# Mutating a minibinder against the IlvA ACT-like domain

The target is the ACT-like domain of the biosynthetic L-threonine dehydratase IlvA from Staphylococcus aureus.

Target sequence: HYFILNFPQRPGALREFVNDVLGPQDDITKFEYLKKSSQNTGTVIIGIQLKDHDDLIQLKQRVNHFDPSNIYINE

Starting minibinder: SAAEFILSLLRKKVPLRDEAALSKKGALRIIDIMDKYPVEVREMAAELTGDESYLNAPDVRVFAAAFRLYPEDHLARVRAARGGGDAHQ

All structures and binding effects here are computed predictions, not measurements.

## Helix 5 and the target's strand

The first mutant is F67->Y, in binder helix 5, where the phenylalanine lies against target strand residues I28, T29, K30 and F31. Its predicted effect on binding, judged against the starting design, is neutral. The tyrosine covers much the same surface and adds a hydrogen bond to the backbone of target I28, which may only repay the cost of taking its hydroxyl out of water. The starting design remains the current lead.

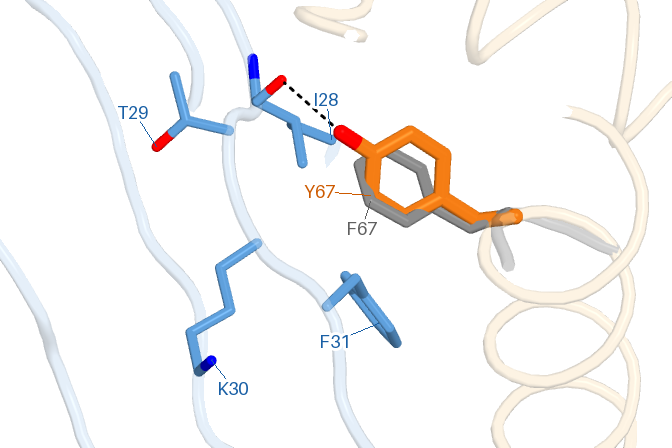
F67->Y beside target I28, T29, K30 and F31, with the old side chain gray, the new one orange and target residues blue. Here and below, any dashes link polar atoms that lie close in one sampled model; a bond that most other predictions lack is treated as absent in the text.

A64->S changes a helix 5 alanine that sits against target F31, E32 and Y33. In this binder, the mutation is not expected to alter binding. Serine keeps those neighbors and hydrogen-bonds to the backbone of target F31 and Y33, so either small side chain seems to fit. Alanine stays.

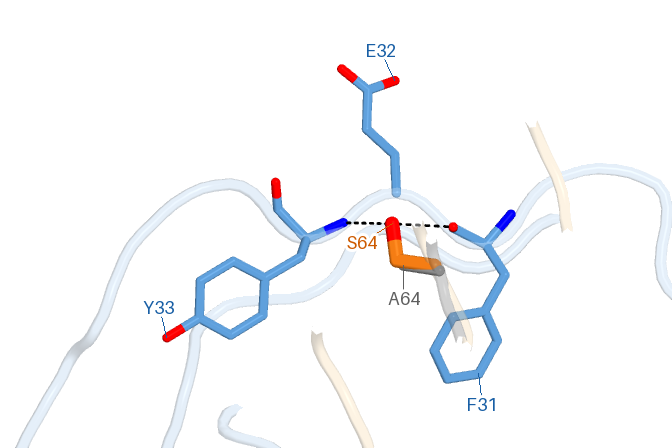
A64->S beside target F31, E32 and Y33.

R61->W replaces a helix 5 arginine resting on target Y33. As long as it is included, the modelled binder will probably underperform the current lead. Tryptophan keeps target Y33 and bonds to the backbone of target T41, but binder P58, V60 and A64 lose touch with target Q9, Y33 and E32, respectively. The bulky ring may unseat its neighbors.

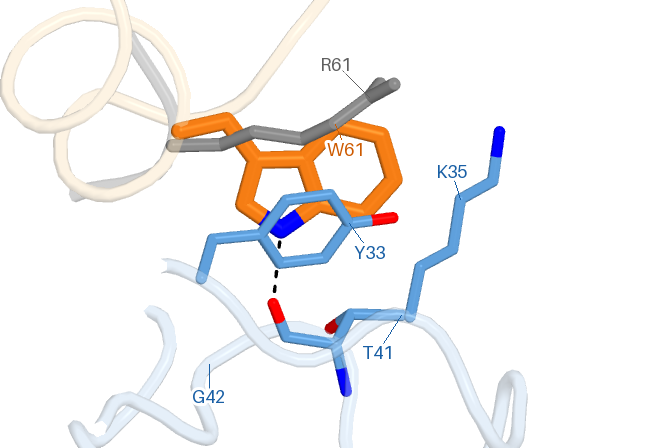
R61->W with target Y33, K35, T41 and G42.

## Helix 2, helix 5 and the loop before helix 2

K24->Y alters a helix 2 lysine that lies along target V18, N19 and L22 and hydrogen-bonds to the backbone of the latter two. With this mutation, the binder appears in the prediction to bind just as tightly. Tyrosine meets target V18, L22 and P24 and bonds to target N19, plausibly making up for the lost backbone bonds. Lysine is retained.

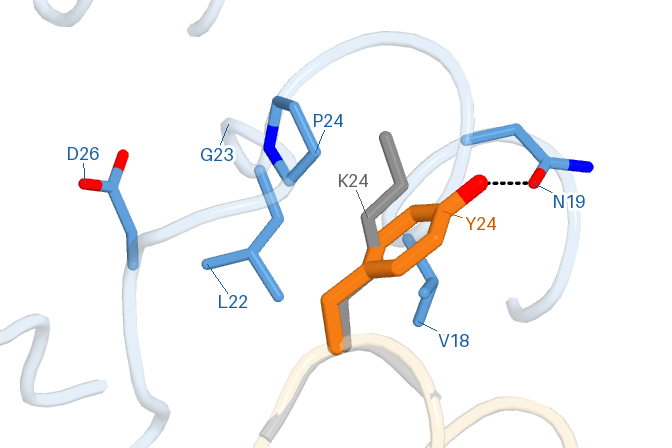
K24->Y among target V18, N19, L22, G23, P24 and D26.

The next mutant combines L28->Q, at a helix 2 leucine touching target V18, with F67->Y, at the ring covering target I28 through F31. Against the target, this variant is predicted to perform slightly better than the current lead. Binder Q28 hydrogen-bonds to target N19, and binder Y67 to the backbone of target T29. Since F67->Y alone is neutral, the glutamine's polar pairing is the likelier contributor, though the two could cooperate. Both mutations carry forward.

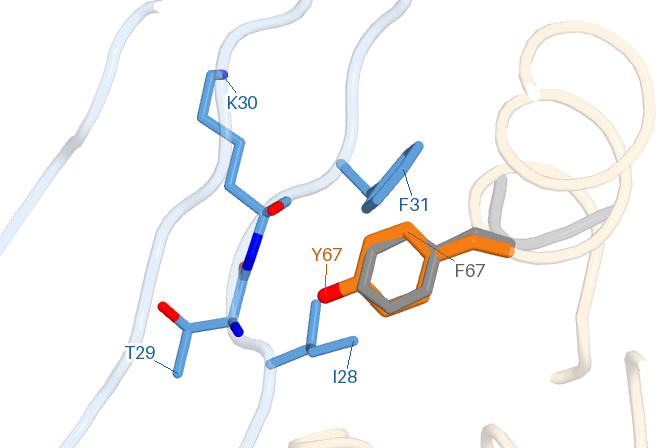
F67->Y in the double mutant, with target I28, T29, K30 and F31.

R17->T and Q28->N come together, replacing a loop arginine salt-bridged to target D27 and the glutamine bonded to target N19. With both in place, computed binding stays level. Threonine makes no lasting contact, while asparagine bonds to target R15 and N19, so a shorter amide apparently serves here too. Neither is kept.

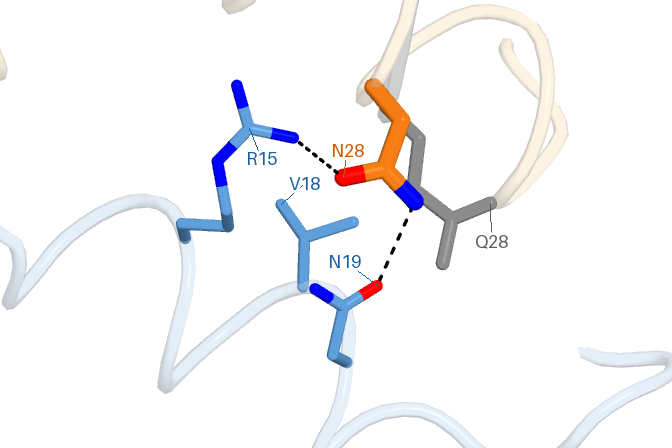
Q28->N with target R15, V18 and N19.

R17->T alone changes only the arginine paired with target D27. Its predicted effect, judged against the current lead, is neutral. Threonine merely grazes that aspartate, suggesting that the salt bridge is worth little, as is common when water competes for both charges. Arginine stays.

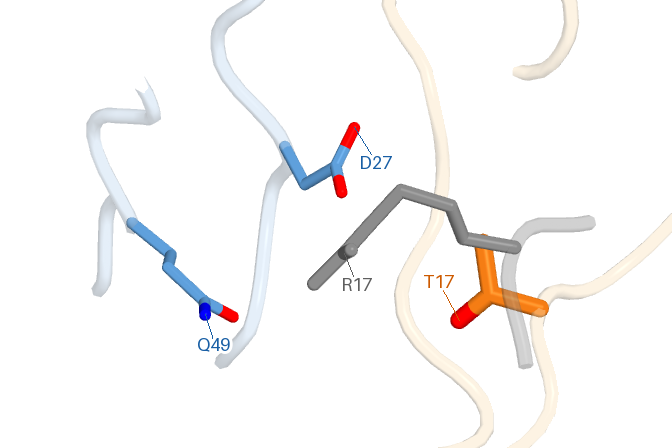
R17->T near target D27 and Q49.

A21->N changes an alanine in the same loop that touches target D27. In this binder, it leaves predicted binding unchanged. Asparagine hydrogen-bonds to target Q49. Elsewhere, binder R68 gains a salt bridge to target E32, while binder R17 comes near the like charge of target K51. These changes may offset each other, and the mutation is left out.

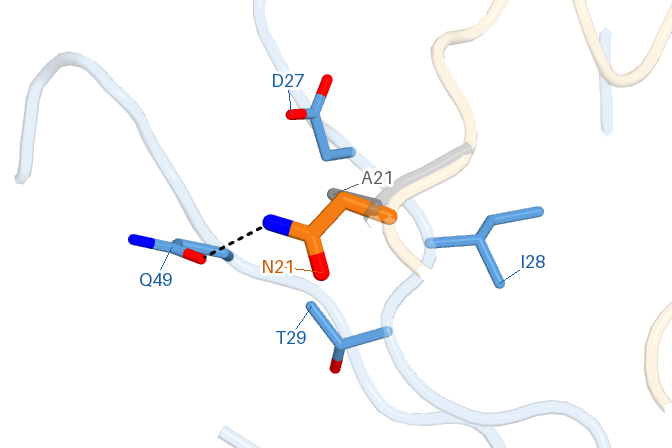
A21->N with target D27, I28, T29 and Q49.

Y67->F removes the hydroxyl that bonds to the backbone of target T29. With this reversion included, the binder is expected to track the current lead closely. Phenylalanine still covers target I28 through F31, so the ring seems to matter more than the hydroxyl, which again points to L28->Q for the earlier slight gain. The current lead keeps tyrosine.

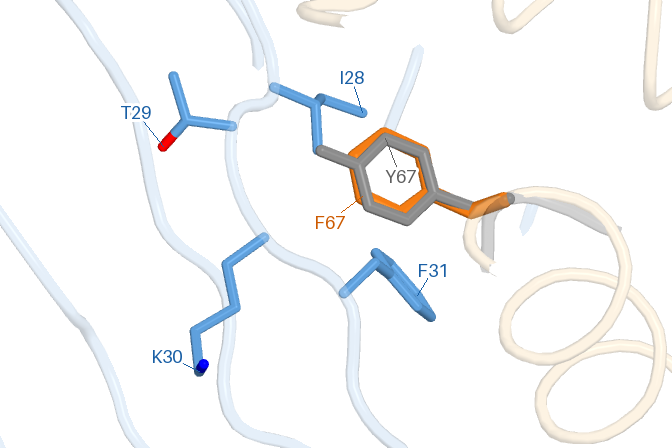
Y67->F against target I28, T29, K30 and F31.

A21->Y returns to the loop alanine beside target D27. This variant is predicted to perform worse than the current lead. Tyrosine settles against target T29 instead, while binder F63 gains contact with target I28 and binder A64 loses target E32. These small shifts do not clearly explain the drop.

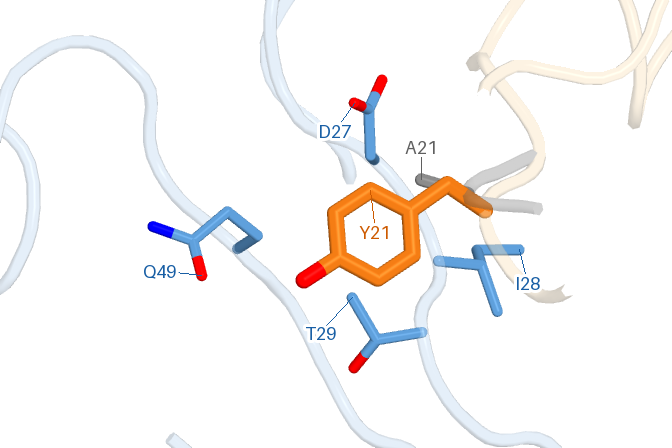
A21->Y with target D27, I28, T29 and Q49.

A20->G trims the adjacent loop alanine, which has no consistent contact with the target. With glycine in place, predicted binding rises. The new residue only brushes target I28, and binder Y67 loses its contacts with target T29, so the contacts offer no explanation. Glycine allows backbone angles that alanine disfavors, which might help the loop settle against the target. This mutant becomes the current lead.

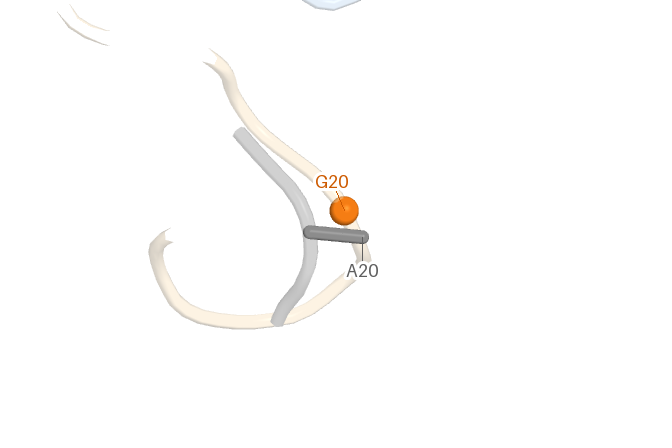
A20->G, with no target residue near enough to be drawn.

## Contacts with the target's helix and strand

I31->F and D59->M are made together. In helix 2, the isoleucine nestles against target L14, R15 and V18, while the helix 5 aspartate hardly reaches target L14. With both mutations, the modelled binder appears to bind far less tightly. Each new side chain keeps the same partners, but binder K24 loses its hold on target N19, and binder R17 its salt bridge to target D27. A rigid ring may be too large against the target's helix, although neither mutation is tested alone.

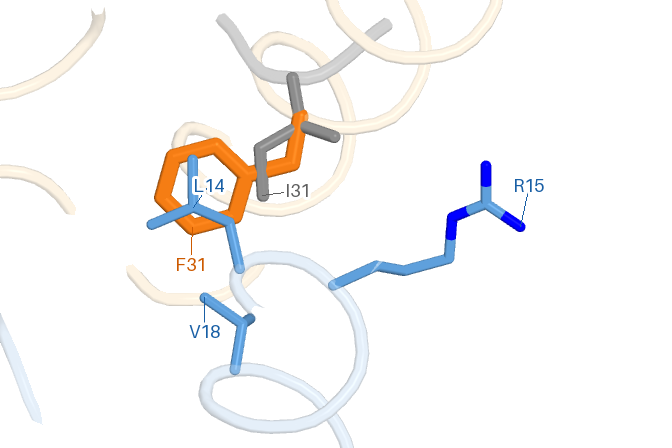
Binder I31->F against target L14, R15 and V18.

R61->E reverses the charge of the helix 5 residue lying on target Y33. The computed effect on binding, judged against the current lead, is a reduction. Glutamate still touches that tyrosine, as tryptophan does, so contact alone seems insufficient. Arginine's flat, positive end may suit the aromatic ring better than either replacement.

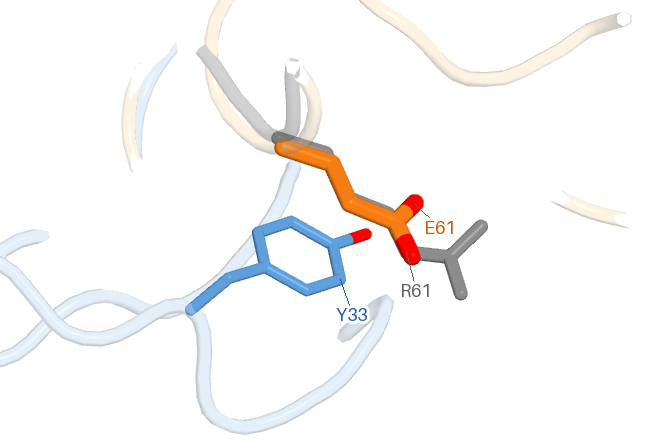
R61->E beside target Y33.

P71->K replaces a helix 5 proline that makes no sustained target contact. In this binder, the mutation boosts predicted binding. Lysine reaches the backbone of target T29 and forms a hydrogen bond. A long donor side chain plausibly suits an available carbonyl on this strand, and removing proline may also help the helix. The mutation joins the current lead.

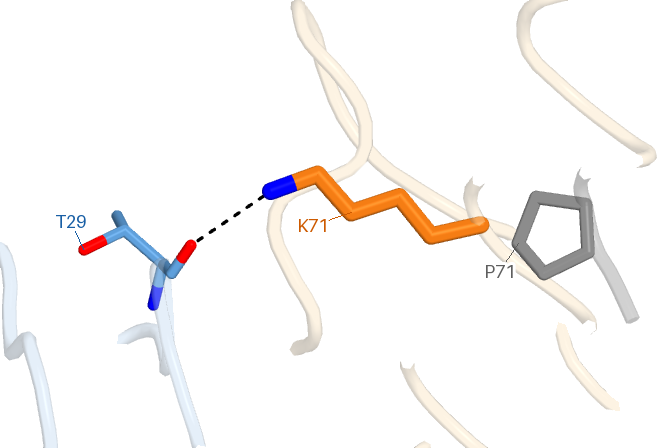
P71->K beside target T29.

## The backbone pairing at target I28 and nearby patches

L22->W changes the binder loop leucine that makes a backbone-to-backbone hydrogen bond with target I28 and also leans on that residue. As long as tryptophan is included, the binder is expected to fall far short of the current lead. The backbone bond survives, but this position's packing against target I28 disappears. The indole is probably too large to fit where leucine sits.

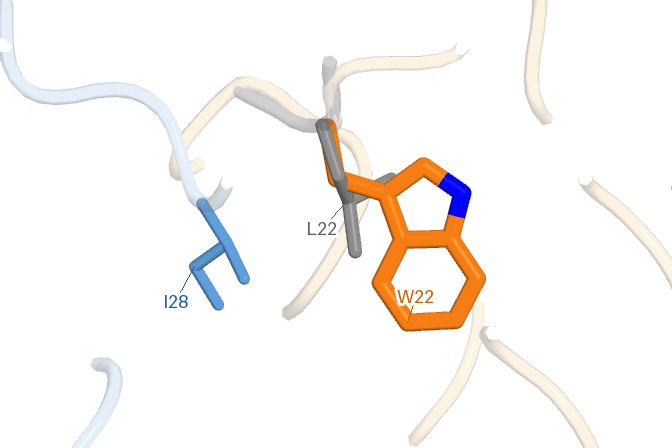
Binder L22->W beside target I28.

L22->I changes the same leucine next to target I28, and comes with V60->T, at a helix 5 valine tucked among target F7, F31 and Y33. With this pair, the binder appears in the model to bind less tightly. Isoleucine preserves both kinds of contact with target I28, whereas threonine retains only target F7. A hydroxyl may be a poor match for this aromatic patch, but the branching of isoleucine could also contribute.

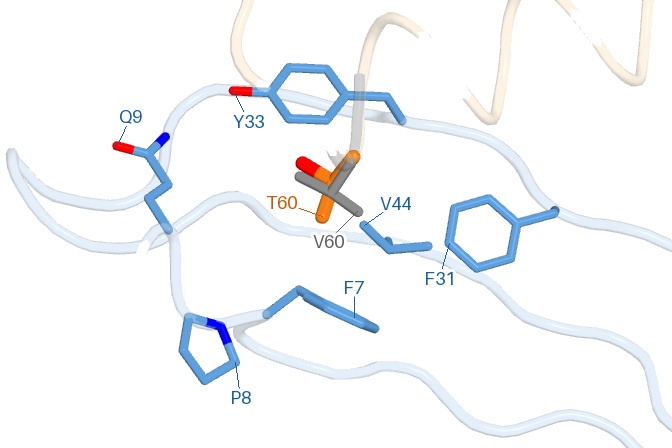
V60->T among target F7, P8, Q9, F31, Y33 and V44.

L22->R puts a charge in place of the binder leucine resting on target I28. This variant is predicted to perform far worse than the current lead. The backbone bond again persists, but arginine lies against target D27 instead. Binder R17 loses that aspartate, and binder K24 no longer packs against target L22. Since the salt bridge looks dispensable, lost hydrophobic contact with target I28 is the likelier cause, as with tryptophan.

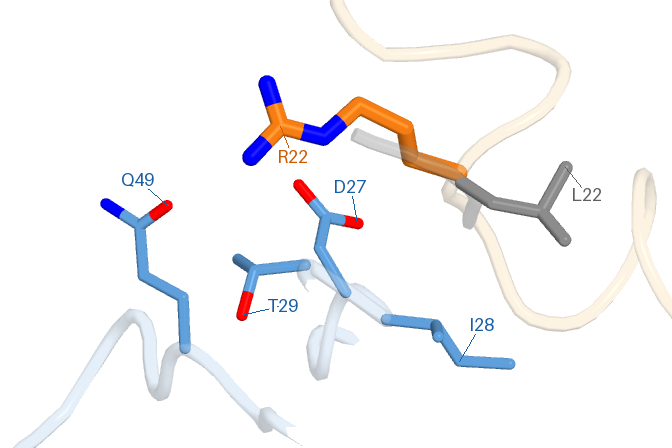
Binder L22->R with target D27, I28, T29 and Q49.

A21->F enlarges the loop alanine, which now only skims target D27, I28 and T29. With phenylalanine in place, predicted binding stays level. The ring meets target T29 and Q49 without evident benefit, and alanine stays. Bulk alone therefore seems not to explain the tyrosine result, which could reflect the hydroxyl or the earlier background without binder G20 and K71.

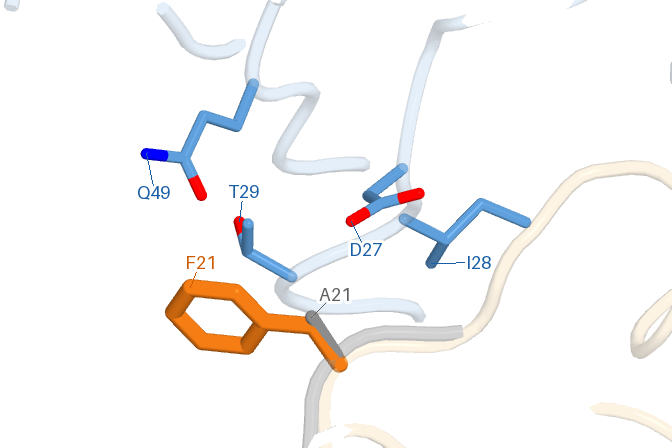
A21->F with target D27, I28, T29 and Q49.

R17->T is paired with Q28->H, replacing the binder's partners for target D27 and N19, respectively. Their predicted effect on binding, judged against the current lead, is neutral. Threonine scarcely reaches the aspartate, while histidine keeps a hydrogen bond to target N19 and also touches target V18. That bond, shared with glutamine and asparagine, may be why all three are tolerated. Neither mutation is kept.

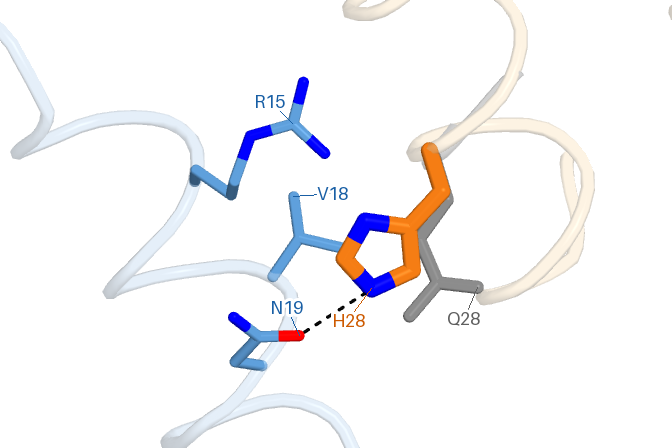
Q28->H with target R15, V18 and N19.

## The whole interface

The best design overall carries A20->G, L28->Q, F67->Y and P71->K. It is predicted to bind far better than the start, with a confidently modelled interface.

Final sequence: SAAEFILSLLRKKVPLRDEGALSKKGAQRIIDIMDKYPVEVREMAAELTGDESYLNAPDVRVFAAAYRLYKEDHLARVRAARGGGDAHQ

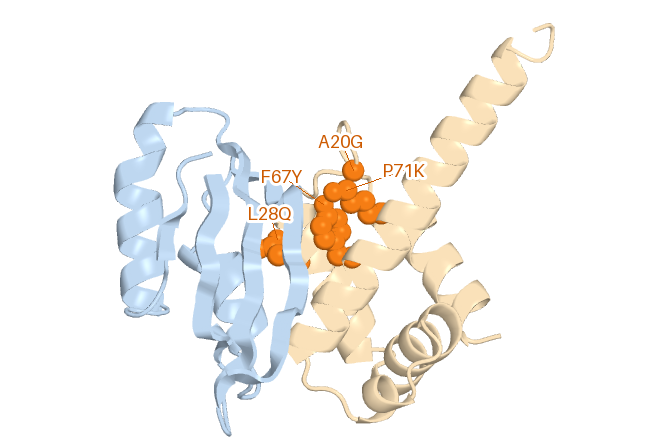
The final complex, with the target pale blue, the binder pale orange and side chains that differ from the start as orange spheres.

Along the target's strand, the predictions favor leucine at binder position 22, combining a backbone bond with hydrophobic packing on target I28. They also favor glycine at 20 and a lysine at 71 that reaches the backbone of target T29. Either phenylalanine or tyrosine serves at binder position 67, and alanine or serine at 64. At the target's aromatic patch of F7, F31 and Y33, they support keeping the small, nonpolar binder V60 and the positive R61.

On the target's helix, the predictions lean toward a hydrogen-bonding side chain at binder position 28, facing target N19, and accept lysine or tyrosine at 24. The best design also keeps binder A27, I31 and F63 over the hydrophobic surface around target L14 and V18, and binder D32 and D35 paired with target R15, though none of these is tested individually.

The predictions argue most strongly against tryptophan or arginine at binder position 22 and against I31->F with D59->M. They also disfavor R61->E, A21->Y, L22->I with V60->T, and probably R61->W. Extra hydrogen bonds often leave predicted binding unchanged, so preserving the existing packing comes before adding more.